# Tuning a minibinder against an Atribacterota nucleotidyltransferase domain

The target is a nucleotidyltransferase domain-containing protein from Atribacterota, and the sequence here may be just one domain of it.

Target sequence: MIKENVGNLLKEMLQEVDYKEIILFGSRARGDYSEKSDHDILIVMKNNLTIREKMELSSILRKKLAKEGIDADFIIKSKKEINYYKTKIGNVVREVLKEGIRL

The binder is a helical miniprotein of 88 residues.

Starting design: SIEKLMEALLNIVKESKFSDEEKKQIREDYKEQIKKSNPFEAIEFAIDNIKYLIKKNGNKPELLKKLKKISKAFFDELGREEDEEESQ

Structure prediction before any mutation:
Amino acid sequence: MIKENVGNLLKEMLQEVDYKEIILFGSRARGDYSEKSDHDILIVMKNNLTIREKMELSSILRKKLAKEGIDADFIIKSKKEINYYKTKIGNVVREVLKEGIRL
Amino acid sequence: SIEKLMEALLNIVKESKFSDEEKKQIREDYKEQIKKSNPFEAIEFAIDNIKYLIKKNGNKPELLKKLKKISKAFFDELGREEDEEESQ
């Protein structure tokens, strides 16, 4: 799956959402993926969302991408949350910032 | 309950092929999150982190299946809390 295709779809789906960045990470960002591998996506939001809001957005996006034949998993974090976790070792946020590809 | 969700997550960590450093970091993150946020936020972070580590350390469908059950239970528990019946 070409990263530009997934990125364009996500940008269209998120047109009315106040996000800062969309970042691909995981096996597809590292280049060690198979056709069956999920797309691991971090969405950096401008504002904090509640846990329920994050789960609802993730569910909507996952269903829309599934209609396009794309399996995706989402992590949704605000800029504040990213700044907090990026200073911690051995966590997913730090790994995303290290290996991620901005879409 | 939140305690049961935490125990289930720790069992996944025990059954997983995580490095000692990753296991230590997971425990430290839980401790710090409990001090600085509510238990639901600590569980959210733990689920995200453990999911990534399982995927990174190899294909273990049985562990991802267990994590999906925990995520569903977490969502159910979160809905119960937000229904105000547990505001006391």
């Amino acid at each position: 799956m070409i990263k530009e295709n997934v990125g364009n779809l996500l940008k269209e789906m998120l047109q009315e959402v106040d996000y800062k960045e969309i970042i691909l990470f995981g096996s597809r960002a590292r280049g060690d993926y198979s056709e069956k591998s999920d797309h691991d996506i971090l969405i950096v939001m401008k504002n904090n969302l509640t846990i329920r809001e994050k789960m609802e957005l993730s569910s909507i996006l996952r269903k829309k991408l599934a209609k396009e034949g794309i399996d995706a998993d989402f992590i949704i974090k605000s800029k504040k949350e990213i700044n907090y976790y990026k200073t911690k070792i051995g966590n997913v946020v730090r790994e995303v910032l290290k290996e991620g590809i901005r879409l | 309950s939140i305690e049961k969700l935490m125990e289930a997550l720790l069992n996944i960590v025990k059954e997983s092929k995580f490095s000692d450093e990753e296991k230590k970091q997971i425990r430290e993150d839980y401790k710090e999150q409990i001090k600085k946020s509510n238990p639901f936020e600590a569980i959210e972070f733990a689920i995200d982190n453990i999911k990534y580590l399982i995927k990174k350390n190899g294909n273990k469908p049985e562990l991802l299946k267990k994590l999906k059950k925990i995520s569903k239970a977490f969502f159910d528990e979160l809905g119960r809390e937000e229904d105000e019946e547990e505001s006391q």

The site spans target helices, strands and loops. It includes an acidic cluster (D38, D40, D73), a helical patch (I51, R52, K54, M55), and a rim that runs from Y84 and Y85 through the K88–N91 loop. All structures and binding outcomes here are predictions, with no experiments behind them. Each mutant changes the binder and is compared with the working design, the best one so far.

## Helix 3 and the surface it faces

Q: Is the binder predicted to be worse after E44R than the starting design?

A: Yes, it is predicted to bind worse. Binder E44, in helix 3, rests against target I51 and forms a salt bridge with K54, despite lying near the acidic E81. The mutant cannot be placed reliably, but a positive charge beside target K54 probably turns attraction into repulsion.

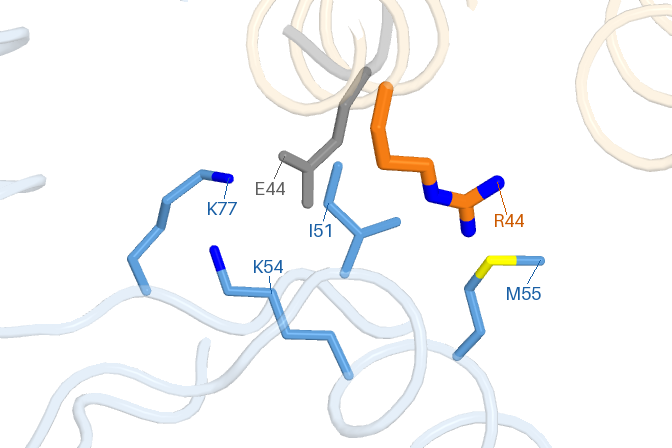
E44R near target I51, K54, M55 and K77, with the old side chain gray, the new one orange and target residues blue. Here and below, any dashes link polar atoms that lie close in one sampled model; a bond that most other predictions lack is treated as absent in the text.

Q: Would swapping the working design for the mutant with E41L, E44I, K55F and F75M improve predicted binding?

A: No, it is a large setback. Binder E41 only grazes target I51, and F75 leans on target M55. Hydrophobic replacements cannot keep E44's salt bridge or those from binder K55 to the acidic cluster. That is a plausible cause, though no dependable bound structure emerges and no mutation is isolated.

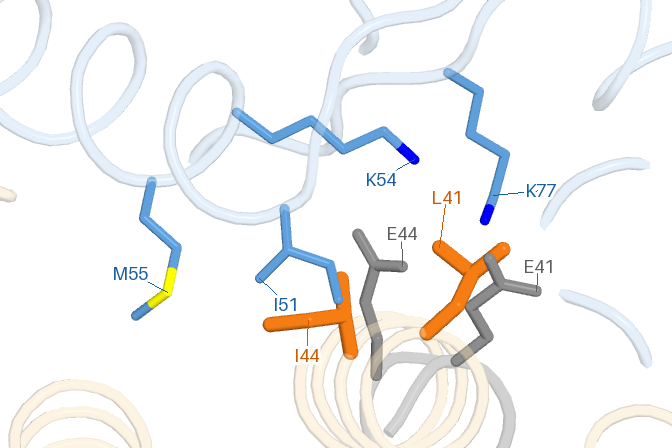
E44I and E41L near target I51, K54, M55 and K77.

Q: What is N49L predicted to do to the interaction?

A: Nothing notable; the interaction holds. Binder N49 touches target N91 and hydrogen-bonds to the V92 backbone, whereas leucine sits against G90. The binder shifts, bringing its I26 onto target I89 and G90, which may offset the lost bond. N49 stays.

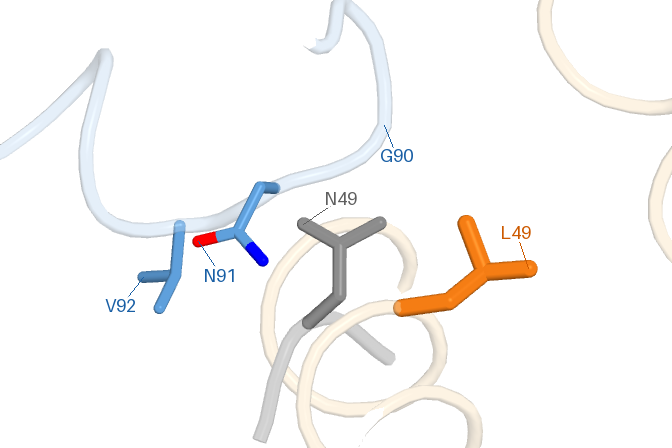
N49L beside target G90, N91 and V92.

## The rim and the charged patches

Q: Is the mutant with E32K and E44H a predicted gain or loss?

A: Seemingly a loss. Binder E32, in helix 2, hydrogen-bonds to target Y84 and pairs with K88, while lysine puts like charges together. H44 contacts target I51, K54 and M55 but forms no salt bridge. Either lost charge pair could be responsible.

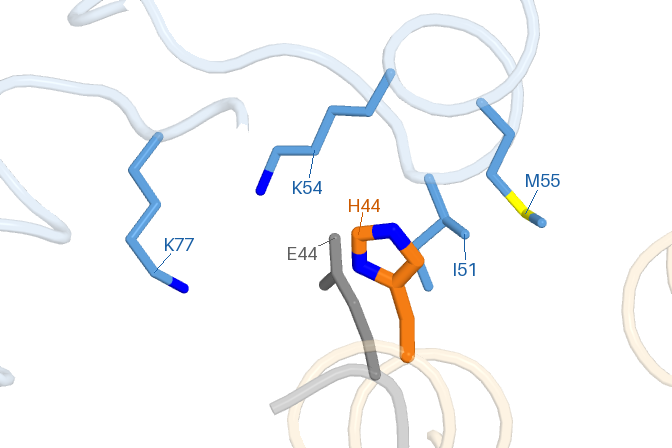
E44H near target I51, K54, M55 and K77.

Q: Is the binder expected to be worse after Q25K, Q33H, K55L and E82R?

A: Yes, it is expected to bind worse. In the working design, Q25 lies on target I89 and G90, Q33 bonds to Y85, K55 meets the acidic cluster, and E82 pairs with target R52. The mutant's placement is uncertain, but leucine cannot pair with acids, and arginine would probably repel R52.

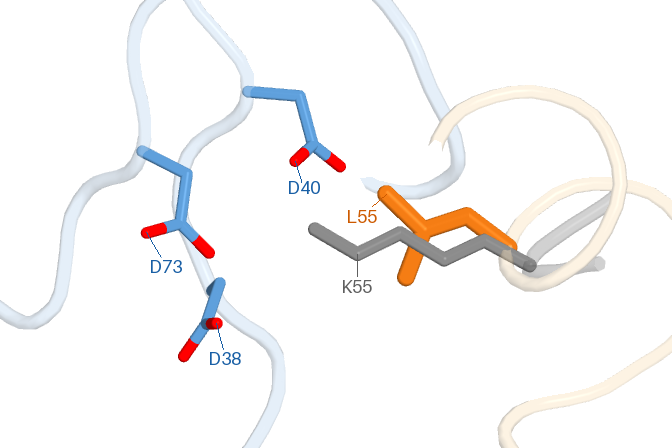
K55L beside target D38, D40 and D73.

Q: Would adopting Q33D improve predicted binding?

A: Yes, an improvement. Binder Q33 touches and hydrogen-bonds to target Y85. The shorter aspartate instead bonds to Y84 and forms a salt bridge with K88, while binder E32 gives up its own bond to Y84. A short acid appears to suit this spot between a tyrosine and a lysine. Q33D enters the working design.

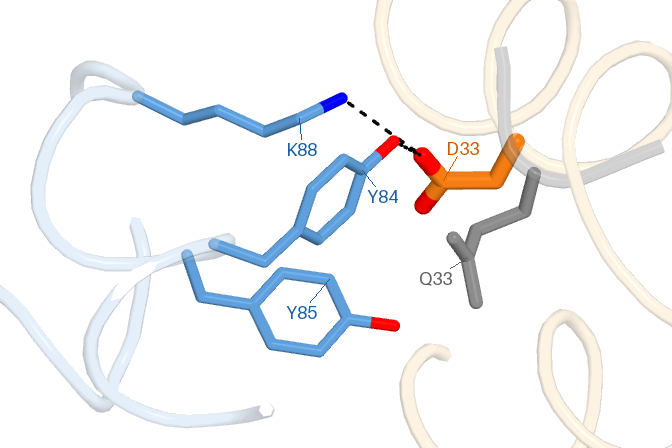
Q33D among target Y84, Y85 and K88.

Q: What do D29N, K36V, D83E and E86K together do to the modelled interaction?

A: They tighten it. Binder D29 hardly reaches the target loop, but N29 lies against K88 and hydrogen-bonds to the I89 backbone, plausibly because an amide can donate a hydrogen bond. V36 settles onto target Y84, which K36 only brushes. Positions 83 and 86 make no lasting target contact before or after. The helix 2 changes are the likelier contributors, though neither is isolated. All four are carried forward.

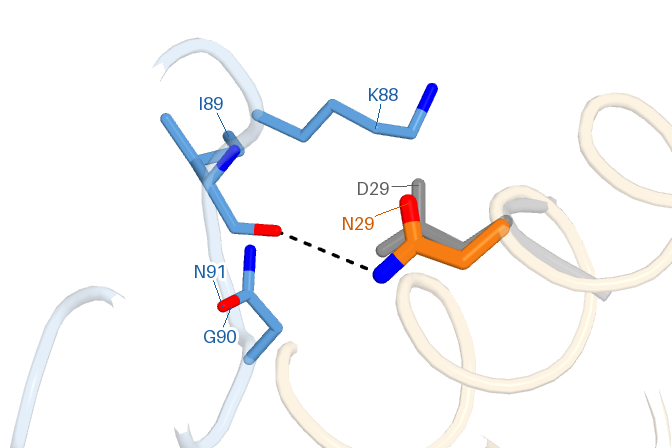
D29N beside target K88, I89, G90 and N91.

## The central face and its neighbors

Q: Does the mutant with V36T and E44D look like a gain or a loss for predicted binding?

A: It looks like a loss. The more polar T36 nearly loses touch with target Y84. D44 keeps the charge and the contact with target I51, but pairs with K77 instead of K54. Side-chain length may matter at 44, although the weaker packing at 36 could equally explain the result.

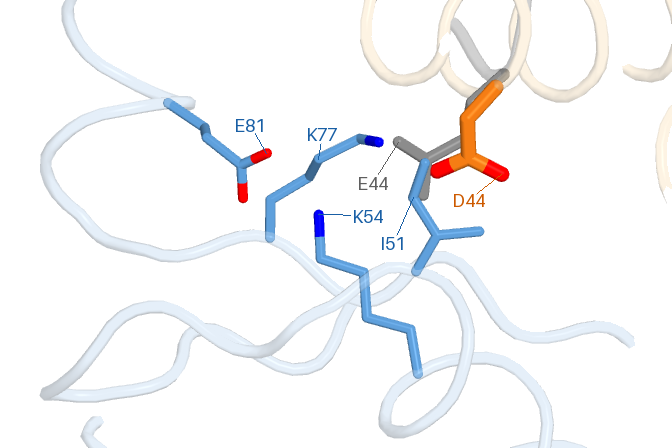
E44D among target I51, K54, K77 and E81.

Q: Does N49D make for a worse binder in the model?

A: Yes, it is modelled as binding worse. Aspartate keeps asparagine's contact with target N91 and its bond to the V92 backbone, but it stops packing on V92, and binder F45 loses both N91 and V92. Since neutral leucine is tolerated in the earlier mutant, the likely problem is a negative charge in this snug spot.

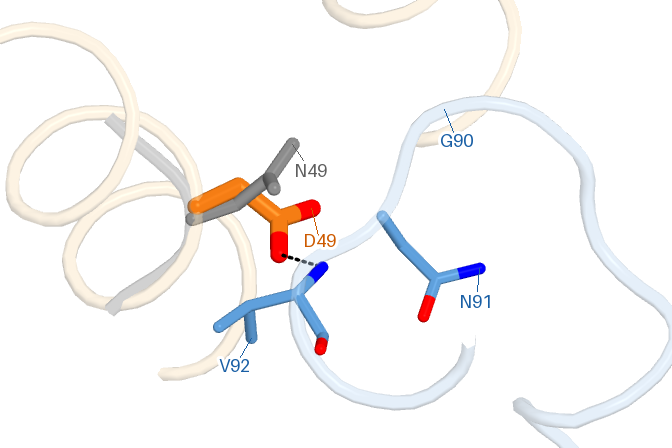
N49D beside target G90, N91 and V92.

Q: Would switching to the mutant with E32H, E41Y, K55R and L78N improve predicted binding?

A: No, it is a major setback. Binder H32 trades the salt bridge with target K88 for a hydrogen bond. Y41 gains contact with target I51, while the polar N78 loses leucine's hold on it, and binder E82 parts from target R52. R55 still pairs with the whole acidic cluster, so the losses elsewhere are the more obvious suspects.

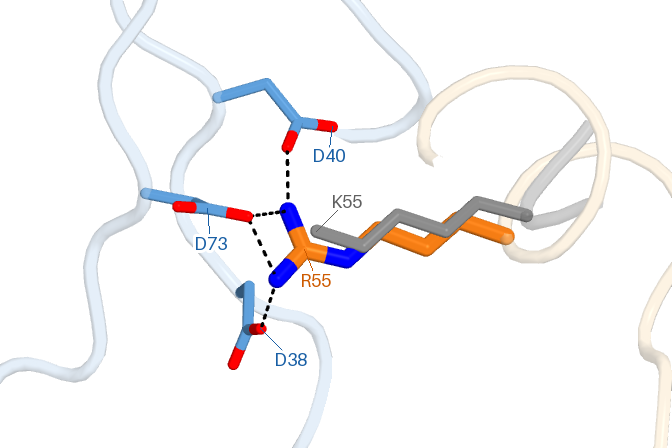
K55R facing target D38, D40 and D73.

Q: What are Q25N and F45Q expected to do to the interaction?

A: They are expected to tighten it. Binder N25 lies on target I89 and G90, as Q25 does. F45 rests on target Y85, N91 and V92, whereas Q45 keeps Y85 and hydrogen-bonds to K77 and N91. Binder K51 also gains a salt bridge with target D73. An amide may satisfy these polar neighbors better than a phenyl ring, though F45Q is not tested alone. Both mutations join the working design.

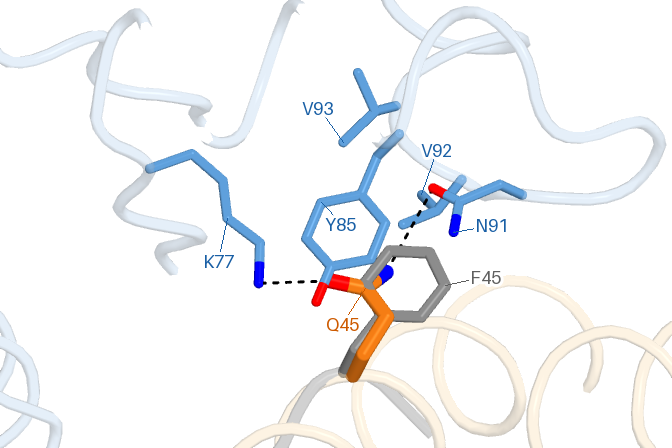
F45Q among target K77, Y85, N91, V92 and V93.

Q: Is pairing D33Q with E41Y a computed gain or loss for binding?

A: Apparently a loss. Binder position 33 switches its hydrogen bond from target Y84 back to Y85. Y41 reaches and bonds to target E81 and Y85, where glutamate has little contact. Meanwhile binder V36 leaves Y84 and Q45 loses its bond to N91. The result fits the earlier advantage of D33, though tyrosine may contribute.

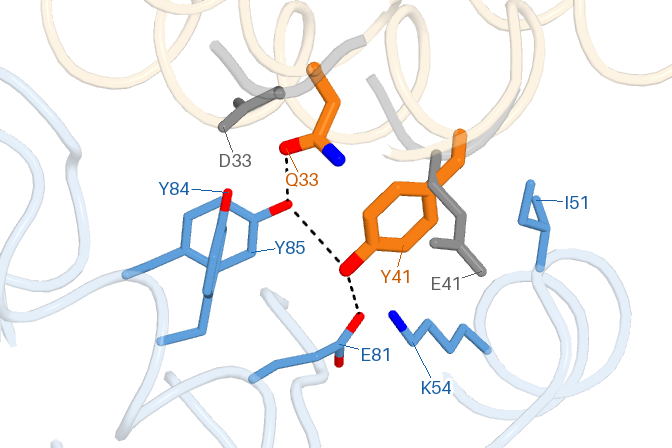
E41Y and D33Q near target I51, K54, E81, Y84 and Y85.

Q: Is the binder predicted to be worse after N29H and K51E?

A: No, it is predicted to bind about the same. Binder H29 preserves the bond to the target I89 backbone and adds contact with K88 and N91, while N25 slips off the loop. Binder E51 replaces the salt bridge to target D73 with a like-charge encounter. Either that bridge matters little or the mutations offset each other. The working design is unchanged.

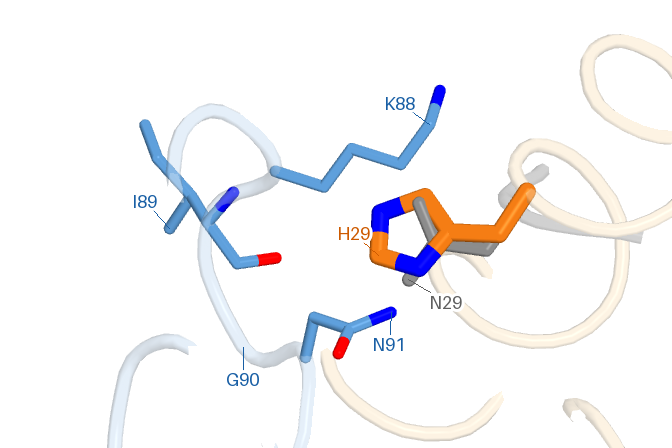
N29H beside target K88, I89, G90 and N91.

## Helix 2 and the flanking contacts

Q: Would taking on E32F and V36I improve modelled binding?

A: No, it is a setback. Binder F32 lies against target K88 but cannot pair with its charge, and I36, though larger than valine, only skims Y84. The bonds from binder D33 to Y84 and from Q45 to N91 also disappear, suggesting that extra hydrophobic bulk fits this rim poorly.

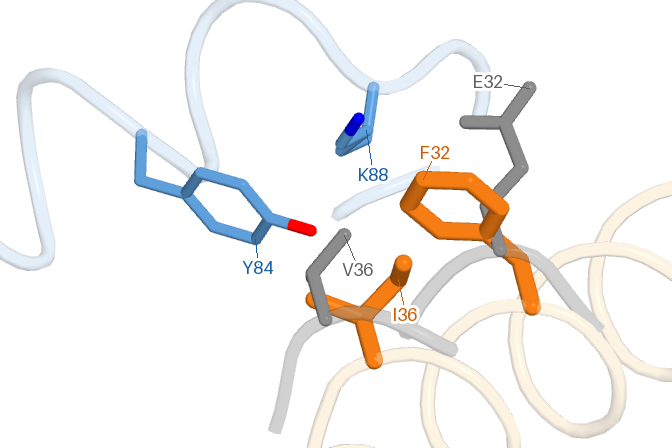
E32F and V36I beside target Y84 and K88.

Q: What do E32R, D33N, F40I and N49D do to the predicted interaction?

A: They loosen it greatly. Binder R32 sets a positive charge against target K88, and N33 loses the bond to Y84. Position 40 is marginal to target I51 either way. D49 keeps its backbone bond to V92, but is already unfavorable alone. These liabilities probably add up.

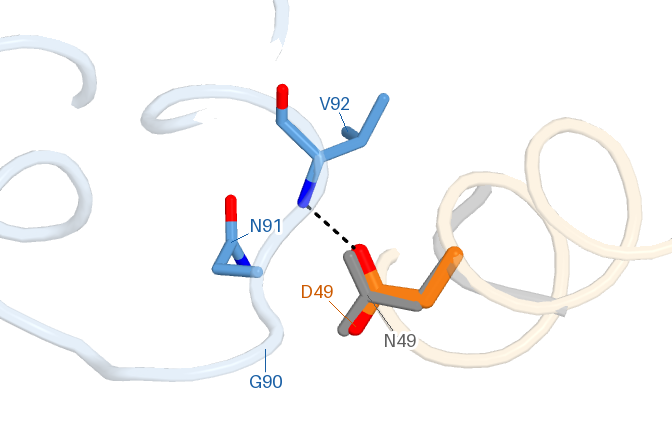
N49D near target G90, N91 and V92.

Q: Is the mutant with E44S, Y52F, K55Q and E82D a gain or a loss in the prediction?

A: Seemingly a heavy loss. Binder S44 drops the salt bridge to target K54, though binder E41 picks one up. Lacking tyrosine's hydroxyl, F52 loses the bond to target E99, along with the contact with F25. Neutral Q55 no longer pairs with the acidic cluster, while D82 keeps its bridge to target R52. The blame cannot be divided among them.

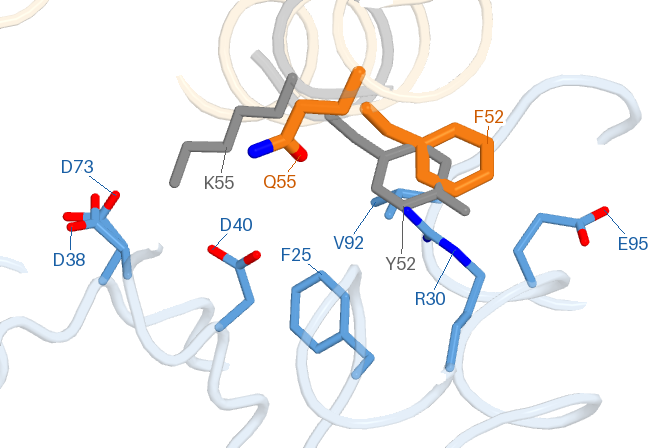
Y52F and K55Q near target F25, R30, D38, D40, D73, V92 and E95.

Q: Is the binder expected to be worse after E32L, D33E, L78H and E82R?

A: Yes, it is expected to bind far worse. Binder L32 touches target K88 without a salt bridge, and R82 loses target R52 altogether. E33 bonds to both Y84 and Y85, and H78 still meets target I51. The lost charge pairs are plausible causes, as are the losses of binder V36 on Y84 and Q45's bond to N91.

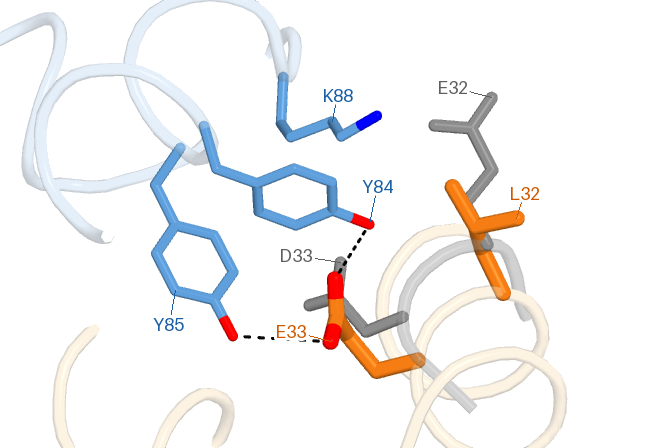
D33E and E32L beside target Y84, Y85 and K88.

## What this target wants

The best design carries Q25N, D29N, Q33D, K36V, F45Q, D83E and E86K. It is predicted to bind far better than the start, with a confidently modelled interface.

Final design: SIEKLMEALLNIVKESKFSDEEKKNIRENYKEDIKVSNPFEAIEQAIDNIKYLIKKNGNKPELLKKLKKISKAFFDELGREEEEEKSQ

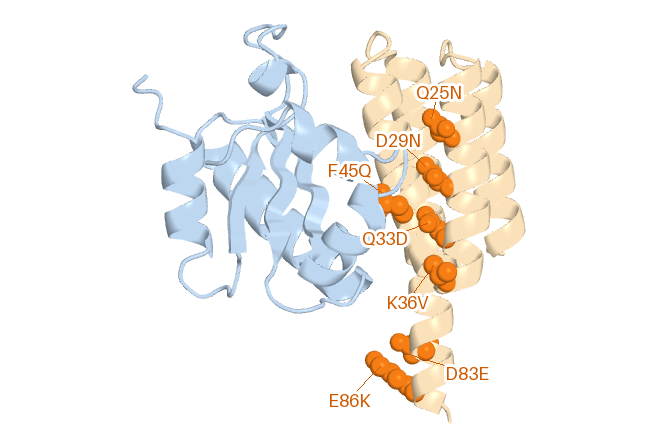
The final complex, with the target pale blue, the binder pale orange and side chains that differ from the start as orange spheres.

Along binder helix 2, the predictions favor an acid at 32 for target K88, aspartate at 33 and valine at 36 for Y84, and a hydrogen-bonding side chain at 29 for the I89 backbone.

In helix 3, they favor glutamate at 44 for target K54, glutamine at 45 for K77 and N91, and a neutral residue at 49. The best design also keeps Y52 against target F25, V92, E95 and E99, lysine at 55 for the acidic cluster, and the untested D48 paired with K77.

In helix 4, it keeps hydrophobic F74, F75 and L78 over target I51 and M55, with an acid at 82 for target R52.

The predictions argue against positive charges at binder positions 32, 44 and 82, aspartate at 49, and trading salt bridges for hydrophobic bulk. Only E44R, Q33D and the two mutations at 49 are tested alone, so the other preferences are less certain.